Side-chain changes in a minibinder against 3-hydroxyacyl-[acyl-carrier-protein] dehydratase

This site on the Myroides guanonis dehydratase posed a mixed chemical problem: a binder had to cover nonpolar side chains spread over loops, a helix and strands while also satisfying the polar backbone of a strand edge. The starting design, a 67-residue minibinder, approached it with its first helix, the following loop and its first strand.

Target sequence: MLKEFYSVEQFEKEGDSYSAVILLNENHSIFEGHFPQNPVMPGVCMMQIVKDIVENTFEKQLFMQQVSNVKFMSLINPFDSNSIRLDFTVNELDSTFKVKSSITHKGVTAFKMNSSYLEK

Starting binder: DEELTEEERIELQNVIIMVEALQEEPPVTEVKVGMSRRLTRIFKRRTGAKVSQSGDMATIQLPKSLQ

The two are predicted to dock like this:
């Protein structure tokens, strides 16, 4: 679903805090369907990007266990700027990854989520 | 439709799509999402979902997808 949807341009780690600069493919067919003449980043795509990046960071395959504090705080039009910043913290205990994440677009927080994942 | 702003319509659709996607994730049984009381009422009416509300946070129950 997210094939060729985004790329990671920068990735930084400091302790349990991580940040990534992500470039969206504004010409992706998802934005044609969501929504015609009004492209908006889907919330599920933001959730999938977080999961993808956590999986890559820890080199694990994960499945989502819990989702809380989901906030869609502003709309992201990728044609305004195709760049988003993901910030997340991870608390790893045993096979559980507890993540607090936020996505900013043009300096405005657009998405927040608390999620936990289990190692497959 | 209920006189929703464009932003409210998109927010509602984001929540609906998220709920549908999460129903295929077996361990997830509920999701807590920021949503106004008005938007929660519309969400409940359109989806039939079980929802409880505390302030601007709605807790949506996700029934198991296996039958």

All structures and outcomes here were computed from predicted interfaces, and none was measured. Each candidate was compared with the parent sequence, the best design up to that point. Substitutions always refer to the binder.

V15→L, in the first helix, decreased predicted affinity. Leucine rested against target F72 as valine had, but binder N14 lost its contact with that ring and binder M18 lost target V70. The longer side chain may have crowded its neighbours, and valine stayed.

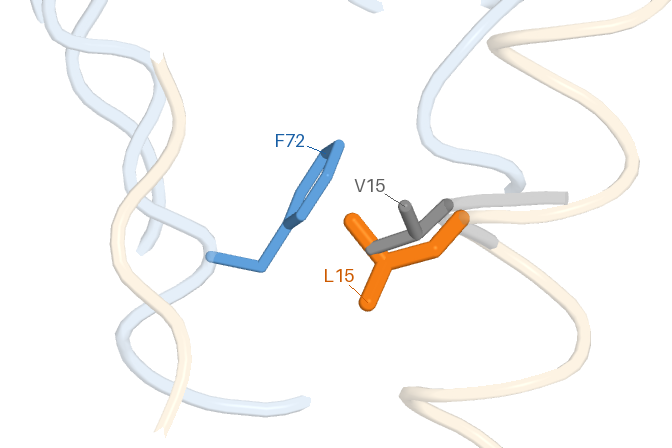
V15→L beside target F72, with the old side chain in gray, the new one in orange and target residues in blue. Only one of the repeated predictions is pictured each time, with dashes for its possible hydrogen bonds; only those that persist from model to model count as bonds in the text.

With I17→D, in the same helix, predicted affinity increased. Isoleucine had packed against target V44, whereas aspartate only grazed it. The contacts did not explain the gain, though they suggested that this hydrophobic contact was dispensable. D17 entered the parent sequence.

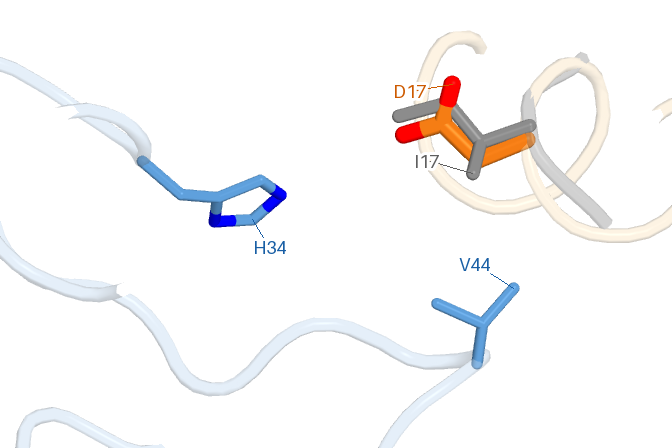
I17→D with target H34 and V44.

The strand substitution K32→F was predicted to bind worse and was dropped. Both residues lay against target S68 and made backbone hydrogen bonds with target N69 and V70, so the contacts gave no clear cause. An aromatic ring may have been less suited than flexible lysine to these polar neighbours.

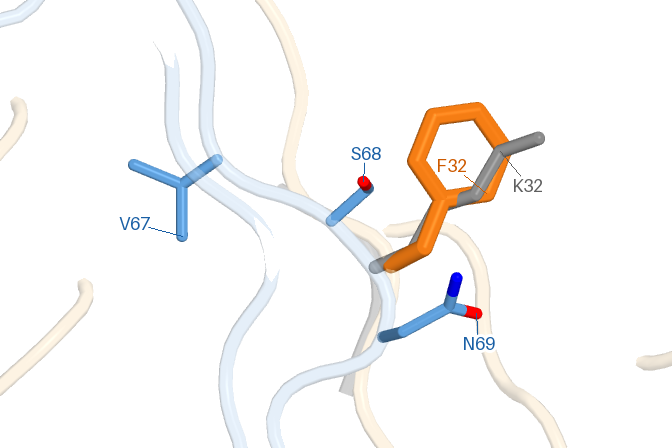
K32→F with target V67, S68 and N69.

I10→V left predicted affinity about the same. The smaller helix residue kept target F35 and L75 but no longer reached target V40, apparently at little cost. The parent sequence retained isoleucine.

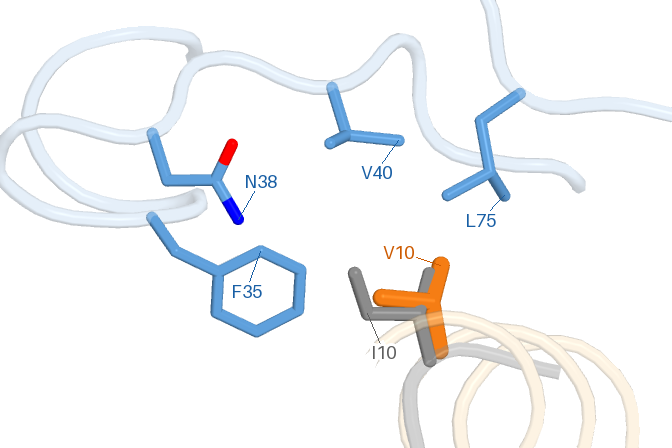
I10→V among target F35, N38, V40 and L75.

E6→A, near the start of the helix, made no appreciable difference to predicted affinity and was not adopted. Glutamate had hydrogen-bonded to target N38, while alanine made no steady contact. Such a bond can be worth little when water satisfies both partners equally well.

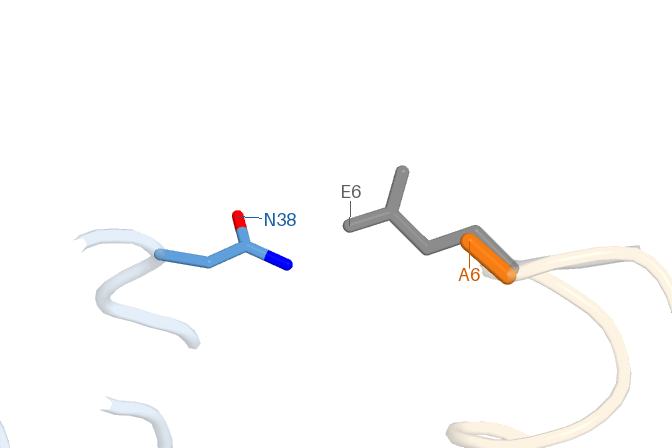
E6→A near target N38.

For E7→I, predicted affinity was essentially unchanged. Both side chains leaned on target L75, so making this helix position hydrophobic added no new partner. Glutamate remained.

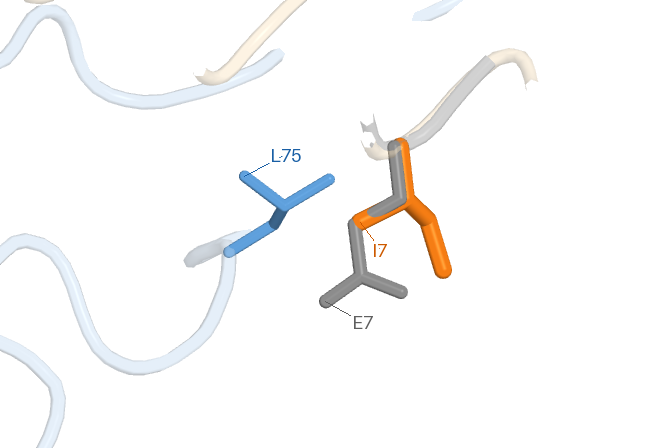
E7→I beside target L75.

E6→T + N14→A + L22→Y + V33→N was predicted to bind far worse, and the candidate could not be placed reliably on the target. In the parent sequence, binder E6 had bonded to target N38, and binder N14 had bonded to the backbone of target G43 and touched target F72. Binder L22 had covered target V67, and binder V33 had covered target V70 and F72. Losing an amide, adding bulk or putting a polar group on a nonpolar patch could each have hurt, but their effects were inseparable. None was kept.

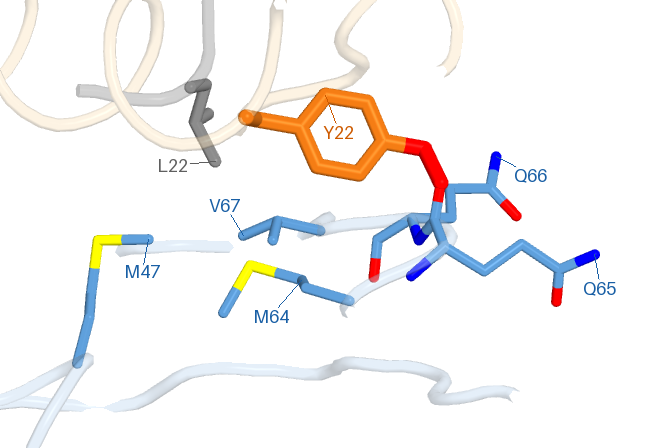
L22→Y with target M47, M64, Q65, Q66 and V67.

Predicted affinity was lower with V28→T, in the loop after the helix. Valine had packed against target M64 and Q65. Threonine instead hydrogen-bonded to the backbone of target Q65, which binder P27 now also touched. The two side chains are similar in shape, so the new bond probably failed to repay the lost nonpolar packing. Valine was retained.

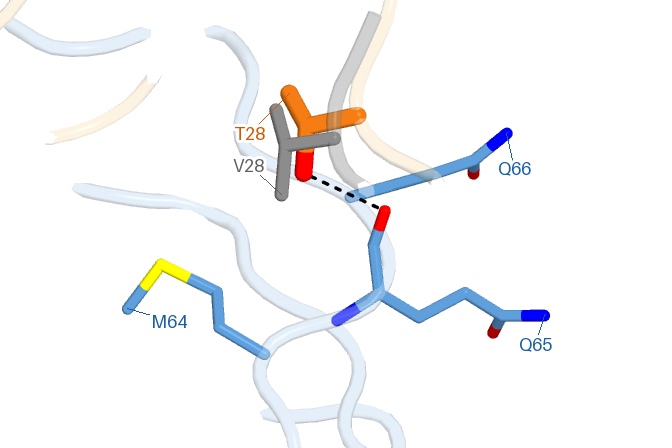
V28→T with target M64, Q65 and Q66.

E6→T + I10→F + M18→Y + E30→F sharply decreased predicted affinity, left the binding pose uncertain and was discarded. Binder I10 had fitted among target F35, V40 and L75, and binder M18 among target M47, V70 and F72. Binder E6 had bonded to target N38, while binder E30 only brushed target V67. Rigid rings may have overfilled the spaces at 10 and 18, although no substitution could be blamed individually.

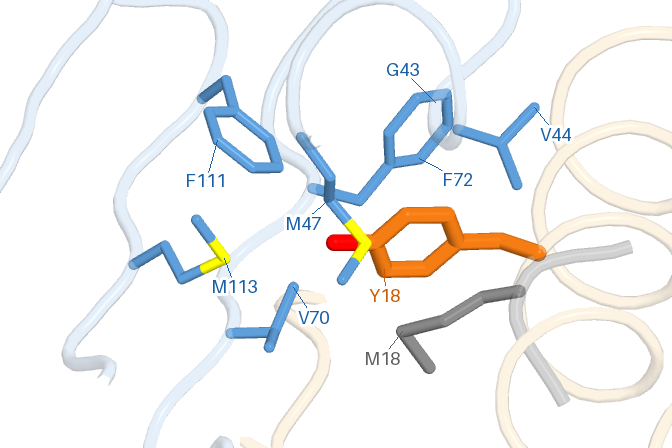
M18→Y among target residues including M47, V70 and F72.

E6→K was predicted to bind about as well as the parent sequence, which stayed as it was. Lysine gave up the hydrogen bond to target N38 and made only fleeting contact. Together with alanine, this suggested that neither the bond nor the negative charge mattered much.

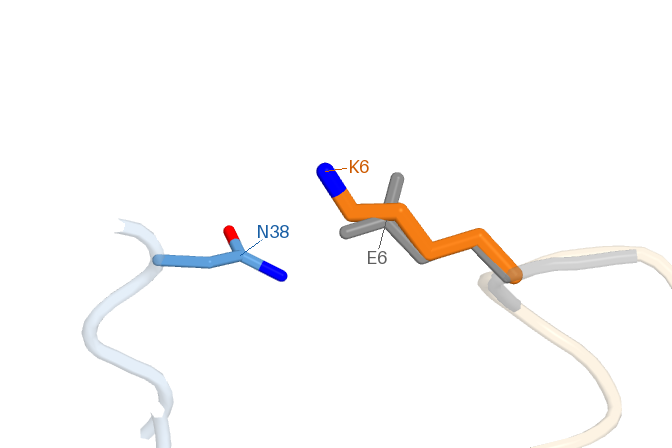
E6→K near target N38.

L22→H, late in the helix, caused a large decrease in predicted affinity and was rejected. Leucine had rested on target V67, whereas histidine lay against target M47 and M64. Binder V31 also lost target V67, although binder K32 gained a backbone hydrogen bond to it and binder P27 reached target Q65. The likely costs were a polar ring in nonpolar surroundings and poorer side-chain cover of target V67.

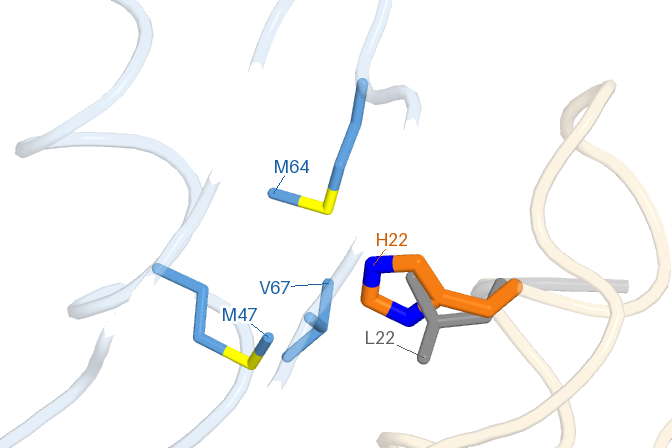
L22→H with target M47, M64 and V67.

L62→I, in a loop near the binder's C-terminus, was predicted to bind better. Neither residue had a steady contact with the target, but binder E25 now packed against target M64. Any effect was presumably indirect, perhaps through a small adjustment of the fold. I62 was carried forward.

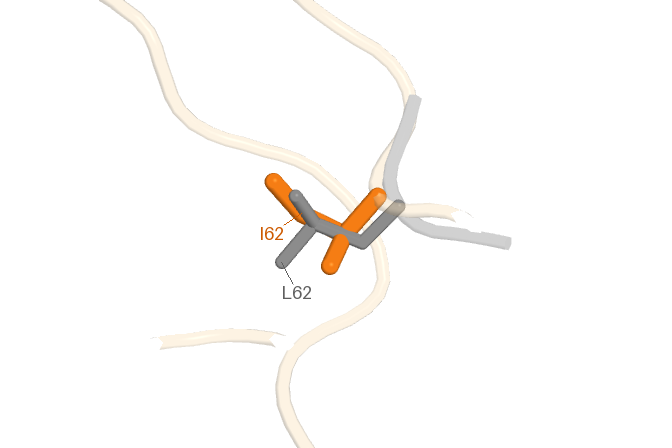
L62→I, with no target residue close enough to be drawn.

On this updated parent sequence, I10→V gave about the same predicted affinity. As before, valine held target F35 and L75 and let go of target V40, and it was not adopted on its own.

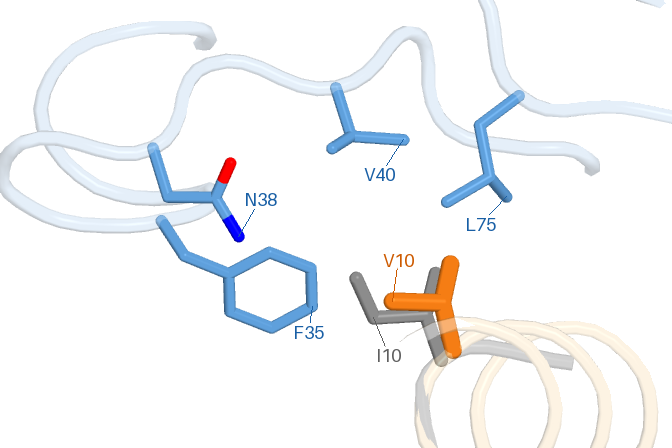
I10→V with target F35, N38, V40 and L75.

Predicted affinity was higher with I10→V + A21→Y + P27→L + E30→Y. In the helix, alanine 21 had scarcely reached target V44, but tyrosine packed against target V44, M47 and Q48 and hydrogen-bonded to Q48. In the loop, leucine 27 replaced proline's glancing contacts at target M64 and Q65 with packing on target F63 and L118. In the strand, tyrosine 30 hydrogen-bonded to target Q66, where glutamate had only skimmed target V67.

Binder V10 again kept target F35 and L75. Elsewhere, binder L22 gained target M47 and M64, and binder E25 formed a salt bridge with target K51. Since I10→V alone had been neutral, the gain probably came from the other substitutions covering underused surface, though none was isolated. All four entered the parent sequence.

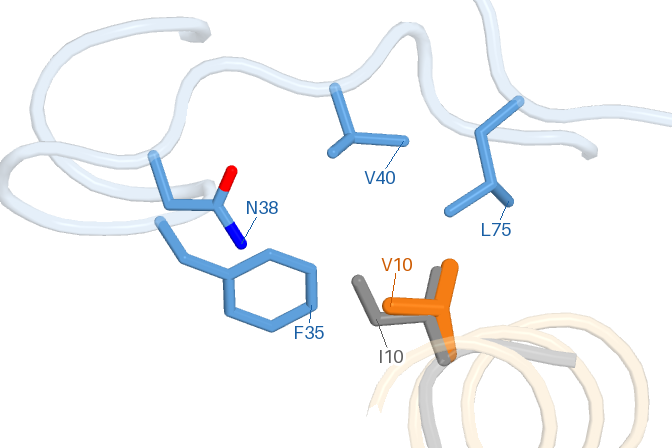
I10→V, one of this candidate's substitutions, with target F35, N38, V40 and L75.

N14→I + D17→M + Y21→W + E25→Q lowered predicted affinity. Isoleucine 14 kept target F72 but could not hydrogen-bond to target G43, and methionine 17 reached target H34. Tryptophan 21 extended to target M64 but lost the bond to target Q48. Glutamine 25 lost the salt bridge with target K51 and the bond to the backbone of target M64.

Binder V10, Q13 and Y30 gained packing, while binder M18 lost target V70 and binder L22 lost target M47 and M64. Trading well-placed polar interactions for bulk was a plausible cause, but it could not be assigned to one position. The set was dropped.

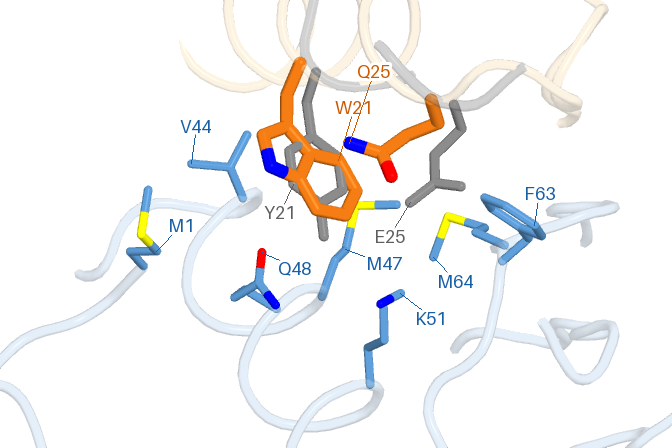
Y21→W and E25→Q with target residues including M47, Q48, K51 and M64.

E7→D had no clear effect on predicted affinity and was not kept. Glutamate had by then only brushed target M73 and L75, and aspartate settled against target L75. As with isoleucine, the position seemed indifferent to the change.

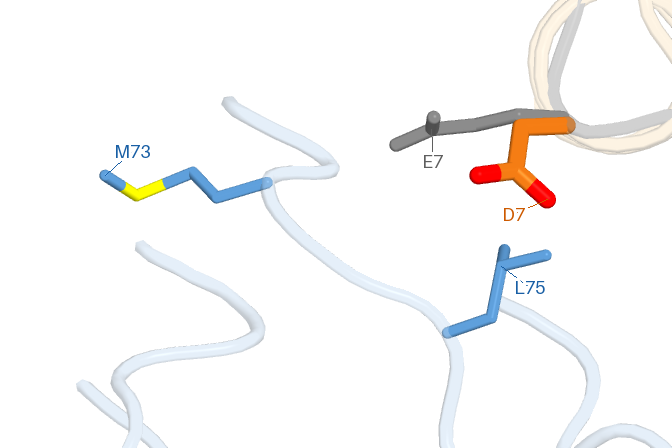
E7→D with target M73 and L75.

With Y30→L, predicted affinity held roughly steady. The hydrogen bond to target Q66 disappeared, and leucine only grazed target V67. That bond therefore seemed to contribute little, pointing to positions 21 and 27 as likelier sources of the earlier gain. Tyrosine stayed.

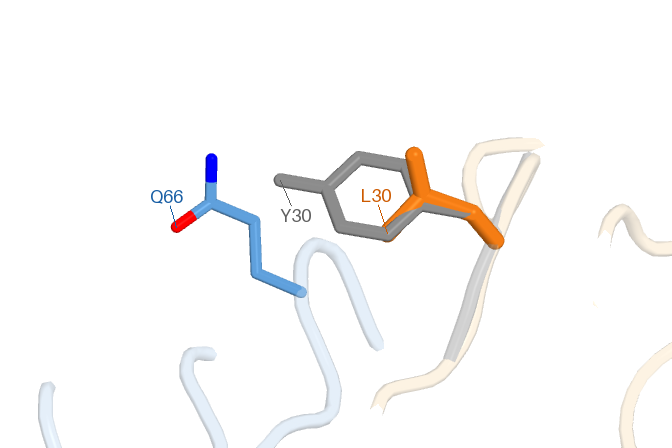
Y30→L near target Q66.

E7→D + N14→Q + P26→I + V33→Q was predicted to bind much worse, with no trustworthy arrangement on the target, and was discarded. E7→D alone had been neutral, so suspicion fell on the rest. Glutamine 14 may have been too long for the bond to target G43. Isoleucine 26 removed a rigid proline that had rested on target F63, and glutamine 33 put an amide where valine had covered target V70. These remained possibilities that the candidate could not distinguish.

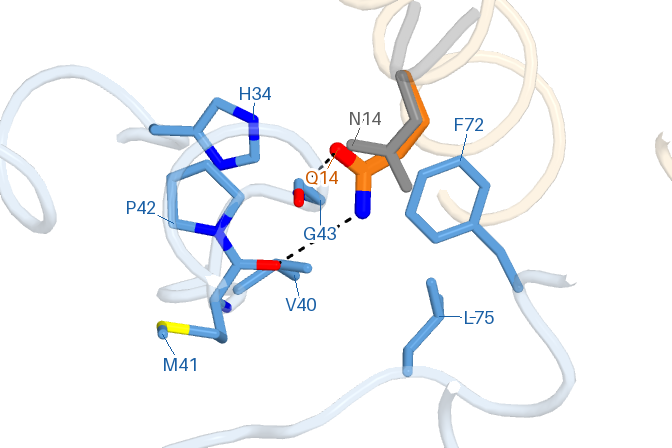
N14→Q with target residues including P42, G43 and F72.

Predicted affinity decreased with Q13→M + N14→H + L27→V + V31→W. Methionine 13 lost glutamine's faint contact with target F35. Histidine 14 kept the bond to target G43 and the contact with target F72, and added packing on target P42 and G43. Valine 27 kept target F63 but fell short of target L118, while tryptophan 31 spread from target V67 onto V70.

Binder M18 gained target G43 and V44 but lost target V70, binder V15 lost target F72, and binder V28 gained a backbone bond with target M64. The larger rings may have displaced existing packing, and the shorter residue at 27 may have added to the cost. None of the substitutions was kept.

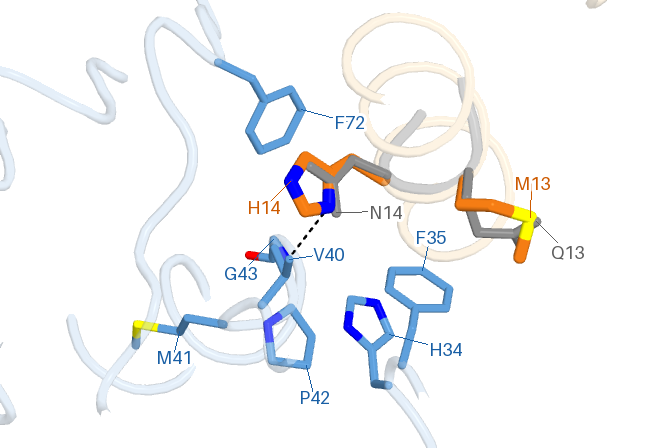
N14→H and Q13→M with target residues including F35, P42, G43 and F72.

The best design overall carried I10→V + I17→D + A21→Y + P27→L + E30→Y + L62→I. It was predicted to bind far better than the starting design, with a confidently modelled interface.

Final binder: DEELTEEERVELQNVIDMVEYLQEEPLVTYVKVGMSRRLTRIFKRRTGAKVSQSGDMATIQIPKSLQ

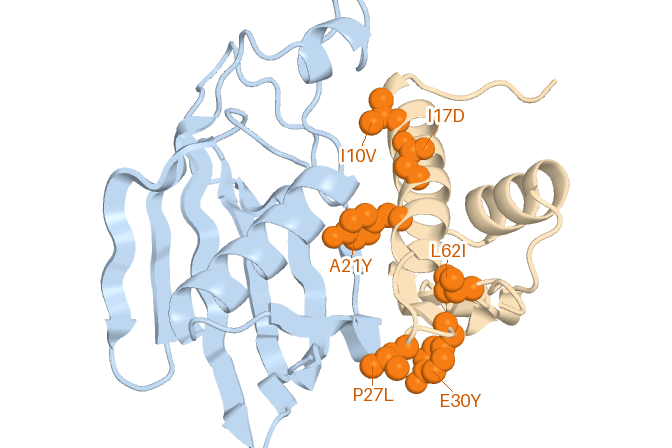
The final complex, with the target in pale blue, the binder in pale orange and side chains that differ from the start as orange spheres.

The predictions favored a binder that paired its backbone at K32 and G34 with the target's edge at V67, N69 and V70, and covered the adjoining nonpolar surface with well-fitted side chains. Binder V15, M18, L22, V31 and V33 supplied that cover over target M47, M64, V67, V70 and F72, with V28 on target M64 and Q65. Single substitutions supported valine at 15 and 28, leucine at 22 and lysine at 32. Evidence from combinations, which was less certain, favored asparagine at 14 for the target G43 backbone, tyrosine at 21 for target V44, M47 and Q48, glutamate at 25 for target K51, and leucine at 27 for target F63 and L118.

Aspartate at 17 and isoleucine at 62 were also favored, for reasons the contacts left open. Positions 6, 7 and 30 tolerated varied chemistry, and position 10 accepted valine or isoleucine. The changes to avoid, by these predictions, were polar side chains at 22 or 28, phenylalanine at 32, and added bulk that disturbed packing around target V70 and F72.